Biochemist: The target is a Streptomyces phosphotransferase, and the starting design is a 79-residue minibinder.

Target: SPWGRRYTRQYAPQHSRPYDSADPTETFALIDELLALARGSRPHDTFDTLAEHRLLERRALLERYADRRPPPAKAGGWVHGDFHPLNLLYRGTEPAAIVDWDRLGVQPRAEEAVRAAAIFFLRPAGVLELPKVRAYARAYRRAAGADAGEMAAAVHRVWWERLNDFWILRWRYQLHDRRADPQFAAVSALVVWWTREYEAVHAAFTA

Starting design: REKKKLGLTDEELYEVLKMIIAMVLALGLPRLIIIVQDEEDARQIKRISGRVAKNDFDIDAEIDIEEDEDGDFHVEVNF

Folding the sequences together gives this model.
């Protein structure tokens, strides 16, 4: 739809539909491919150096936490793939949440609420503003009727999703699209921090 | 194309909009845009969004409806 081609949609990550959680063996193969591409880049710049560091770091994290892979999600419809509050400029100039009602046949999944918080409350240092996450999560849970268990499962599944995701590096090295490069430092740091501070993030969404 | 209608009662729409508006406000965003294909649905959304904003959030939202080039209606809720 024309609203879906508004400025910021082109820069939002393309979400997979995680009915099954990501398989780390596929991610290890992707890491190897991206690492070779980063190492082969000419000229080799500071982005490439950070990418190599983050790829090796991510492999170690996935090896360490392989047994934390969540089970397949219960069936839920595709919902709110177009809900992009921070990445949307309505009519080119104004930030807005845009909701296409054609996609609202099912209640928003808690995972989408967690993804939104991880975008909106991300600081440049790659950490979340947890007091704001807590306030946001309380408001969402009240409105959606989501209990702490549902939120905990959503937090865990989004964490796992991010551990297995390299969309910025795929854009840069496989699609030759560098428009998301400025986001890489914070986005890649976030998953490392989230893994280290997992219980604090969990507590913010479930409080 | 055949225009899709919401088919929601005011009560059903109220609960959905309450959830959406709660998320938008909690994110600190000043504006919510809801796009529908049917003009009567847009009018319903305008009316109910205003009630939600006032009743649940104590906000006198400014809400406008505009039609886009494809004939869809944009309900603009300004907080």
């Amino acid at each position: 739809s024309p609203w879906g081609r508004r400025y910021t949609r082109q820069y939002a990550p393309q979400h997979s539909r995680p009915y099954d959680s990501a398989d780390p063996t596929e991610t290890f193969a992707l890491i190897d491919e991206l690492l070779a591409l980063a190492r082969g880049s000419r000229p080799h710049d500071t982005f490439d150096t950070l990418a190599e560091h983050r790829l090796l770091e991510r492999r170690a994290l996935l090896e360490r936490y392989a047994d934390r892979r969540p089970p397949p999600a219960k069936a839920g419809g595709w919902v709110h793939g177009d809900f992009h509050p921070l990445n949307l400029l309505y009519r080119g100039t104004e930030p807005a949440a845009i909701v296409d009602w054609d996609r609202l046949g099912v209640q928003p999944r808690a995972e989408e609420a967690v993804r939104a918080a991880a975008i909106f409350f991300l600081r440049p240092a790659g950490v979340l503003e947890l007091p704001k996450v807590r306030a946001y999560a309380r408001a969402y849970r009240r409105a959606a009727g989501a209990d702490a268990g549902e939120m905990a499962a959503a937090v865990h599944r989004v964490w796992w999703e991010r551990l297995n995701d390299f969309w910025i590096l795929r854009w840069r090295y496989q699609l030759h699209d560098r428009r998301a490069d400025p986001q890489f430092a914070a986005v890649s740091a976030l998953v490392v921090w989230w893994t280290r501070e997992y219980e604090a993030v969990h507590a913010a969404f479930t409080a | 194309r055949e225009k899709k209608k919401l088919g929601l009662t005011d009560e059903e729409l109220y609960e959905v909009l309450k959830m959406i508006i709660a998320m938008v406000l909690a994110l600190g965003l000043p504006r919510l845009i809801i796009i529908v294909q049917d003009e009567e649905d847009a009018r319903q959304i305008k009316r109910i969004s205003g009630r939600v904003a006032k009743n649940d959030f104590d906000i006198d939202a400014e809400i406008d409806i505009e039609e886009d080039e494809d004939g869809d209606f944009h309900v603009e809720v300004n907080f």

How does the binder sit?

Structural biologist: Its first strand pairs, backbone to backbone, with target A97, V99 and W101. Its first helix lies against a largely hydrophobic target surface including W101, F120, Y136 and Y140. All structures and binding effects here are computed, not measured.

Biochemist: Binder E66, on the second strand, forms a salt bridge with target R91. Would you expect E66→Q to destabilise the complex?

Structural biologist: No, predicted stability stays about the same, so E66 remains. Q66 has no lasting target contact, suggesting that the bridge is dispensable.

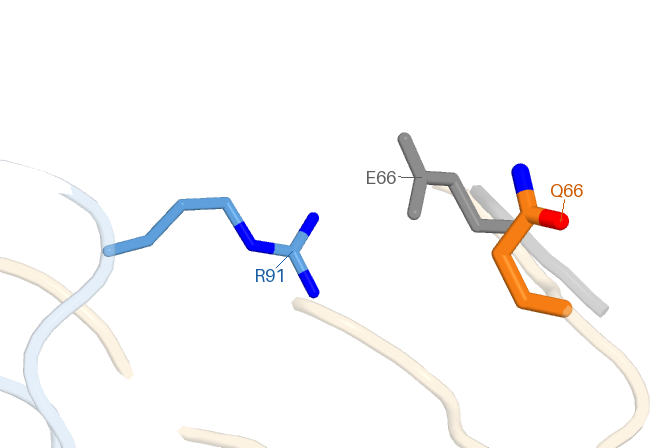
E66→Q beside target R91, with the old side chain gray, the new one orange and target residues blue. The close-ups each come from a single predicted structure, whose polar contacts are dashed; the discussion ignores those that don't recur across predictions.

Biochemist: Binder I33, on the pairing strand, touches target A96 and I98. Is I33→F expected to enhance or reduce affinity?

Structural biologist: Neither is expected, so I33 stays. F33 keeps the pairing and reaches target W3 and Y7, but contacts lost elsewhere may offset that.

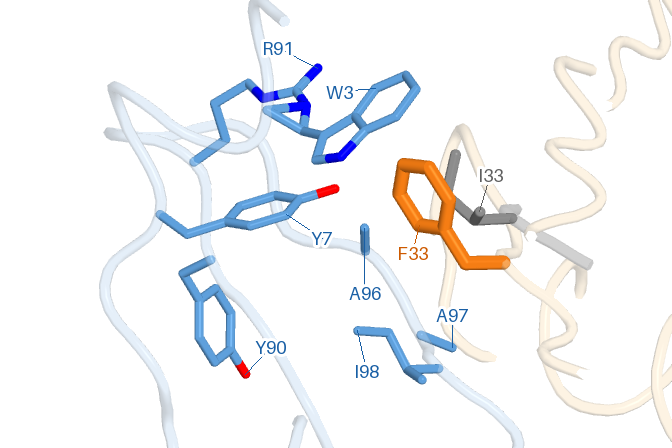
I33→F with target W3, Y7, A96 and I98.

Biochemist: Binder M23, in the first helix, rests against target F83, A113 and Y140. With M23→E, does the binder hold on any differently?

Structural biologist: Yes, it is predicted to hold less well, and the variant cannot be placed reliably. Burying a charge among those hydrophobic residues is probably costly.

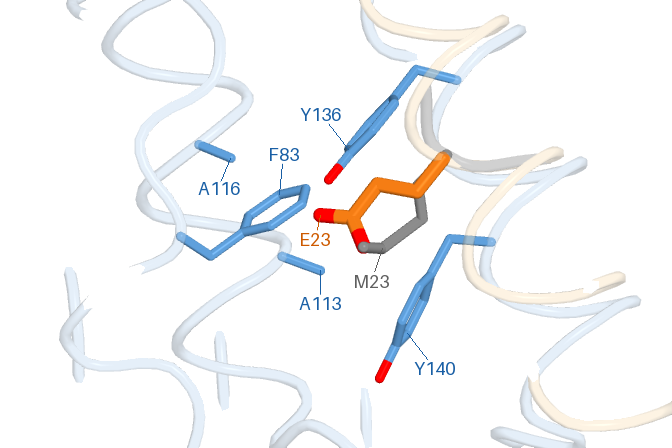
M23→E laid onto the earlier pose, near target F83, A113 and Y140.

Biochemist: In the same helix, M19 touches target P108 and A144. Would M19→N hurt the binder's grip?

Structural biologist: No, predicted grip improves greatly, and this becomes the working design. N19 hydrogen-bonds to target Y140 and the backbone of target R109. Binder A22 and A26 also gain contact with Y140, so the shorter polar side chain may both anchor the helix and let it settle closer.

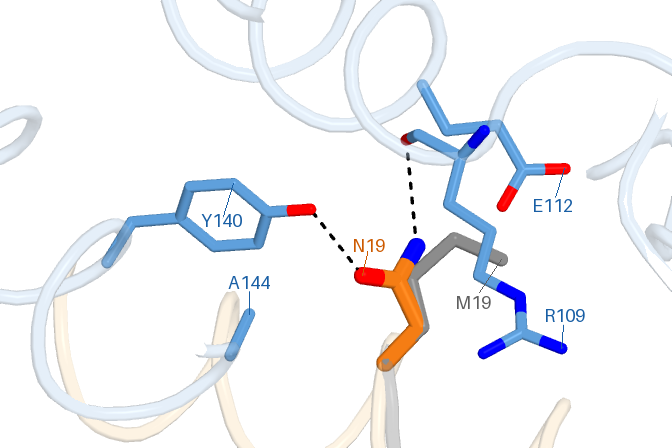
M19→N near target R109, Y140 and A144, with the old binder laid onto the new pose.

Biochemist: Along that helix, L17 touches target W101, while M23 now meets target E112, A113 and Y140. Does L17→Y + M23→L hurt binding?

Structural biologist: Yes, modelled binding weakens, so neither is kept. Y17 still touches W101, while L23 gains target F83 and A116 but loses Y140. Branched leucine may fit less well, though either mutation could be responsible.

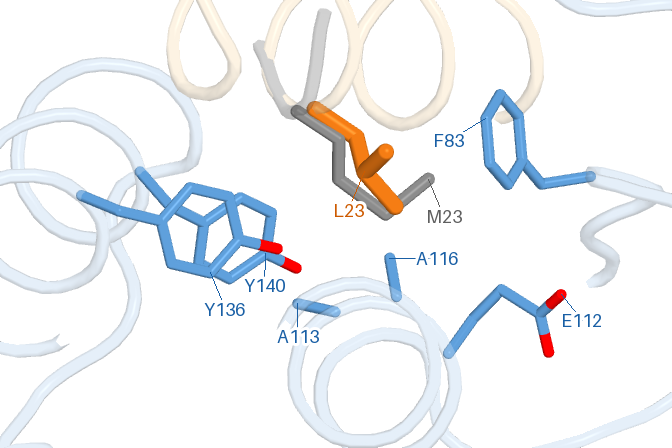
M23→L among target F83, E112, A113, A116 and Y140.

Biochemist: Would you expect M23→G, removing the side chain that meets target E112, A113 and Y140, to destabilise the complex?

Structural biologist: Yes, the prediction is a large destabilisation. G23 only grazes target F83, Y136 and Y140. It probably leaves a cavity and may loosen the helix.

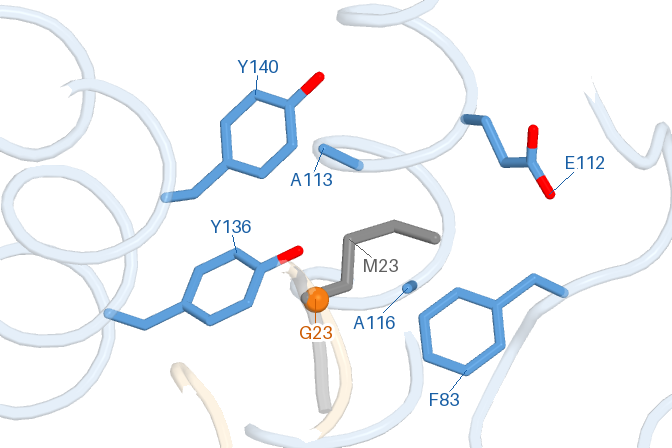
M23→G with target F83, A113, Y136 and Y140.

Biochemist: In the working design, the second strand's E66 no longer has a steady target partner. Should E66→D enhance or reduce affinity?

Structural biologist: It is expected to do neither, and E66 stays. D66 also finds no partner, so shortening this acid probably matters little.

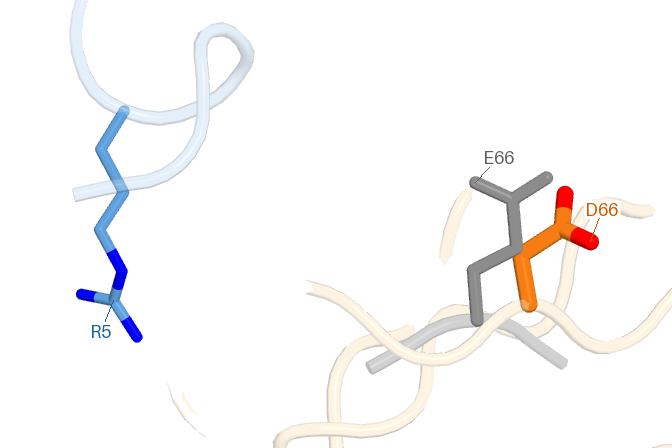
E66→D near target R5.

Biochemist: Back at binder M23, against target E112, A113 and Y140, does swapping in M23→N change the hold?

Structural biologist: Yes, the predicted hold is far weaker. N23 still touches A113 and Y140 and hydrogen-bonds to target Y136, but binder A22 loses Y140. The hydrogen bond apparently cannot replace methionine's hydrophobic bulk, although the same substitution helps at position 19.

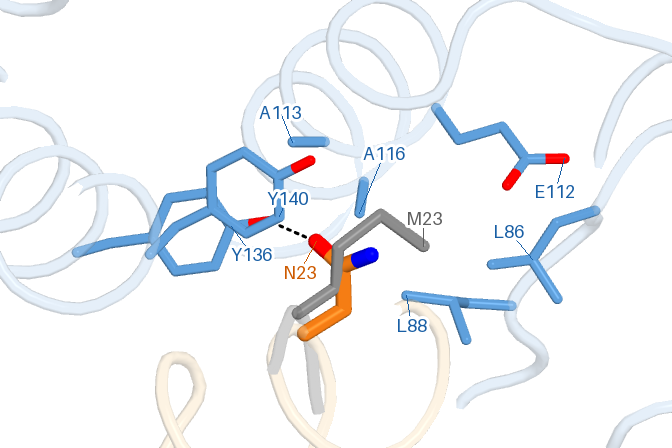
M23→N with target A113, Y136 and Y140.

Biochemist: Binder I33 touches target A96 and I98, and its backbone pairs with target A97 and V99. Would I33→W hurt the grip?

Structural biologist: No, computed binding holds steady, and I33 is retained. W33 reaches target R91, and its backbone pairs with I98 in place of V99. Binder L29 loses contacts while binder E15 and N19 gain hydrogen bonds, so the changes may cancel.

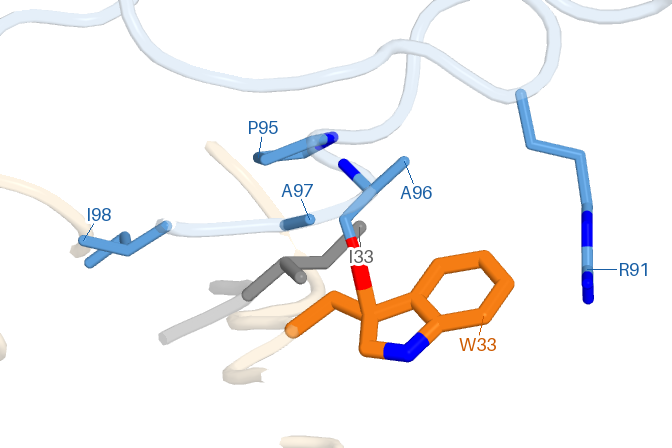
I33→W beside target R91, A96, A97 and I98.

Biochemist: Binder R43, in the second helix, makes no consistent target contact. Does R43→E hurt binding?

Structural biologist: No, predicted binding is essentially unchanged, so R43 stays. E43 is also away from the target, which probably explains why charge reversal is tolerated.

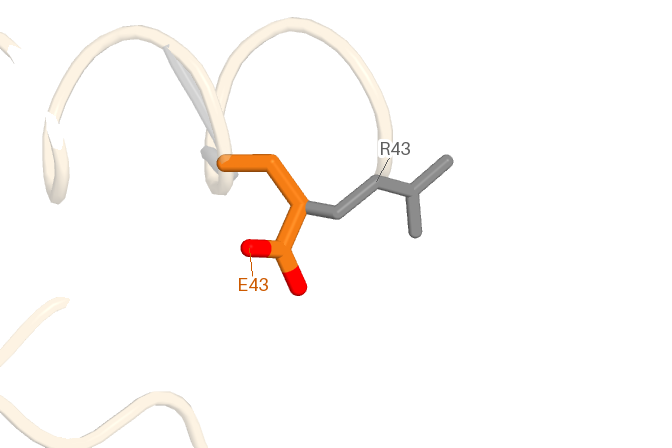
R43→E, with no target residue close enough to draw.

Biochemist: In the first helix, E15 has no regular target partner, while N19 hydrogen-bonds to target R109 and Y140. Would you expect E15→A + N19→S to destabilise the complex?

Structural biologist: Yes, it is predicted to be less stable, and both are dropped. A15 merely brushes R109; S19 touches it but makes neither hydrogen bond. Serine may be too short, although its effect isn't isolated.

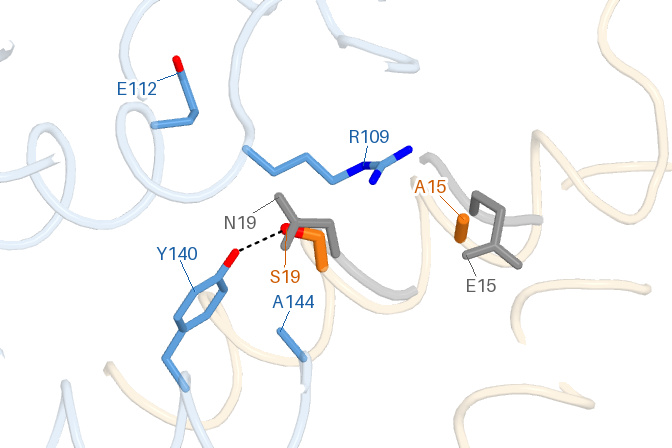
E15→A + N19→S near target R109, E112 and Y140.

Biochemist: Binder loop residue L8 touches target L104, and M23 sits against target E112, A113 and Y140. Is L8→S + M23→D expected to enhance or reduce affinity?

Structural biologist: It is expected to reduce it sharply, and no dependable pose emerges. An acid at position 23 is a plausible cause, given M23→E, but losing the loop leucine could contribute.

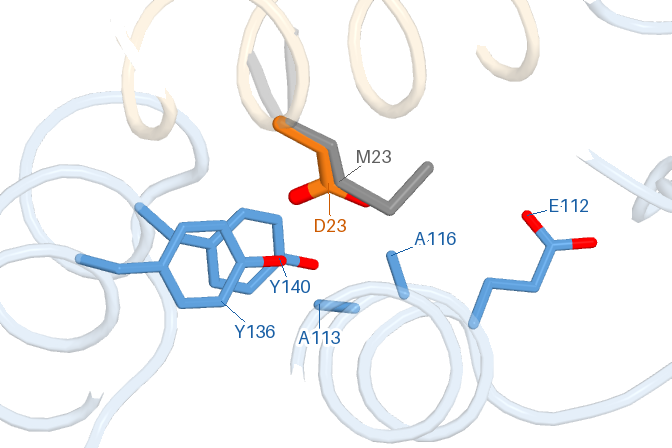
M23→D laid onto the earlier pose, near target E112, A113 and Y140.

Biochemist: A22 in the first helix touches target Y140, while E40 in the second has no stable target contact. With A22→E + E40→D, does the binder hold on differently?

Structural biologist: Yes, its modelled hold is much poorer. E22 lies against target Y140, A143 and A144, and D40 stays unengaged. Binder N19 loses its hydrogen bond to Y140, and binder F57 loses A143. Glutamate may crowd this tight spot, though the mutations aren't separated.

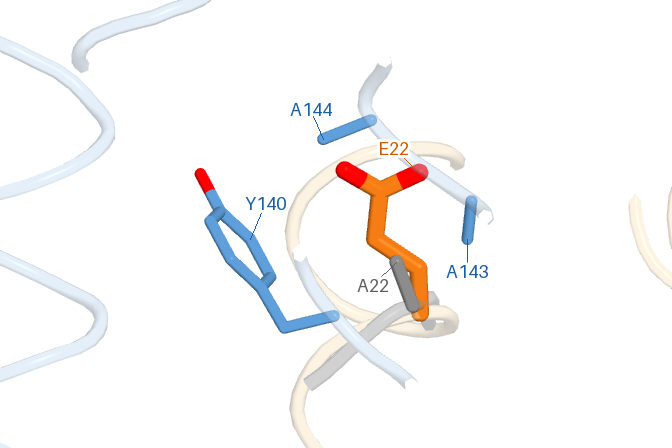
A22→E against target Y140, A143 and A144.

Biochemist: Binder loop residue K4 hydrogen-bonds to the backbone of target D102, and A26 in the first helix nestles against target Y136, A139 and Y140. Would K4→R + A26→D hurt the grip?

Structural biologist: Yes, predicted binding weakens greatly, and the binder's placement is uncertain. Forcing aspartate into a snug hydrophobic site seems the likelier cause, but the arginine cannot be excluded. The working design still carries only M19→N.

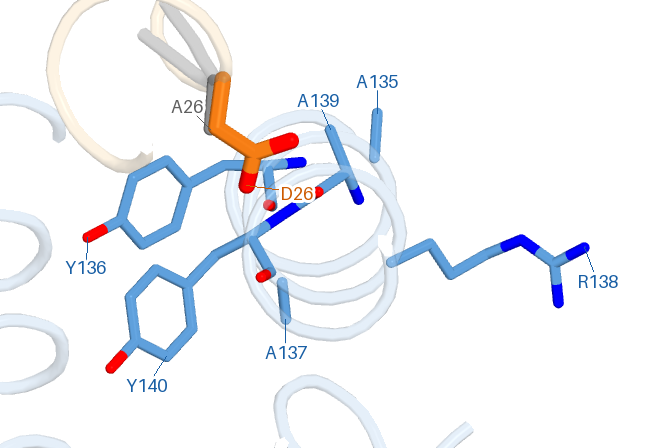
A26→D laid onto the earlier pose, near target Y136, A139 and Y140.

Biochemist: V16 in the first helix touches target V79 and W101, while R51 in the second has no persistent target contact. Does V16→A + R51→E hurt binding?

Structural biologist: No, it is predicted to help, and both join the working design. A16 only skims target V79, H80 and F83, and E51 has no steady partner. Binder L29, R31 and I35 gain packing against target L88, E94 and I98, respectively. A smaller residue 16 might let the binder settle, but the contacts don't establish which mutation helps.

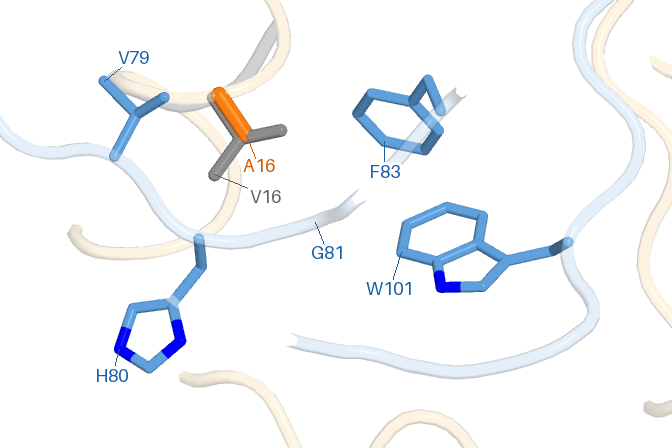
V16→A with target V79, H80, F83 and W101.

Biochemist: Which design comes out best overall?

Structural biologist: The one carrying V16→A + M19→N + R51→E, predicted to bind far better than the start, with a confidently modelled interface.

Final design: REKKKLGLTDEELYEALKNIIAMVLALGLPRLIIIVQDEEDARQIKRISGEVAKNDFDIDAEIDIEEDEDGDFHVEVNF

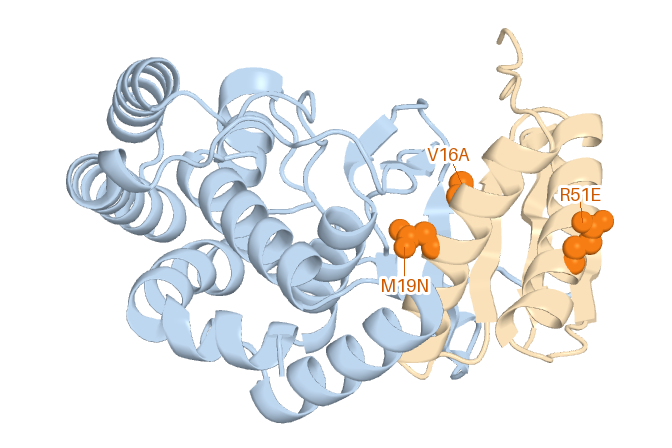
The final complex, with the target pale blue, the binder pale orange and side chains that differ from the start as orange spheres.

Biochemist: So what does this target want from a binder?

Structural biologist: The predictions favor a strand, binder residues 31 to 35, paired with target A97, V99 and W101, and hydrophobic binder residues such as L6, L13, I34 and V36 around W101. On the binder's first helix, they favor a hydrogen-bonding asparagine at 19, methionine at 23 and small alanines at 22 and 26, all facing target Y140, with L27 against target F120, F121 and Y136. Alanine at 16 and glutamate at 51 are supported only as a pair.

Binder position 33 tolerates aromatics, and 43 and 66 tolerate the changes tried, without predicted gain. The predictions argue against glycine or polar residues at 23 and, less certainly because those mutations come paired, against serine at 19, leucine at 23 and acids at 22 or 26.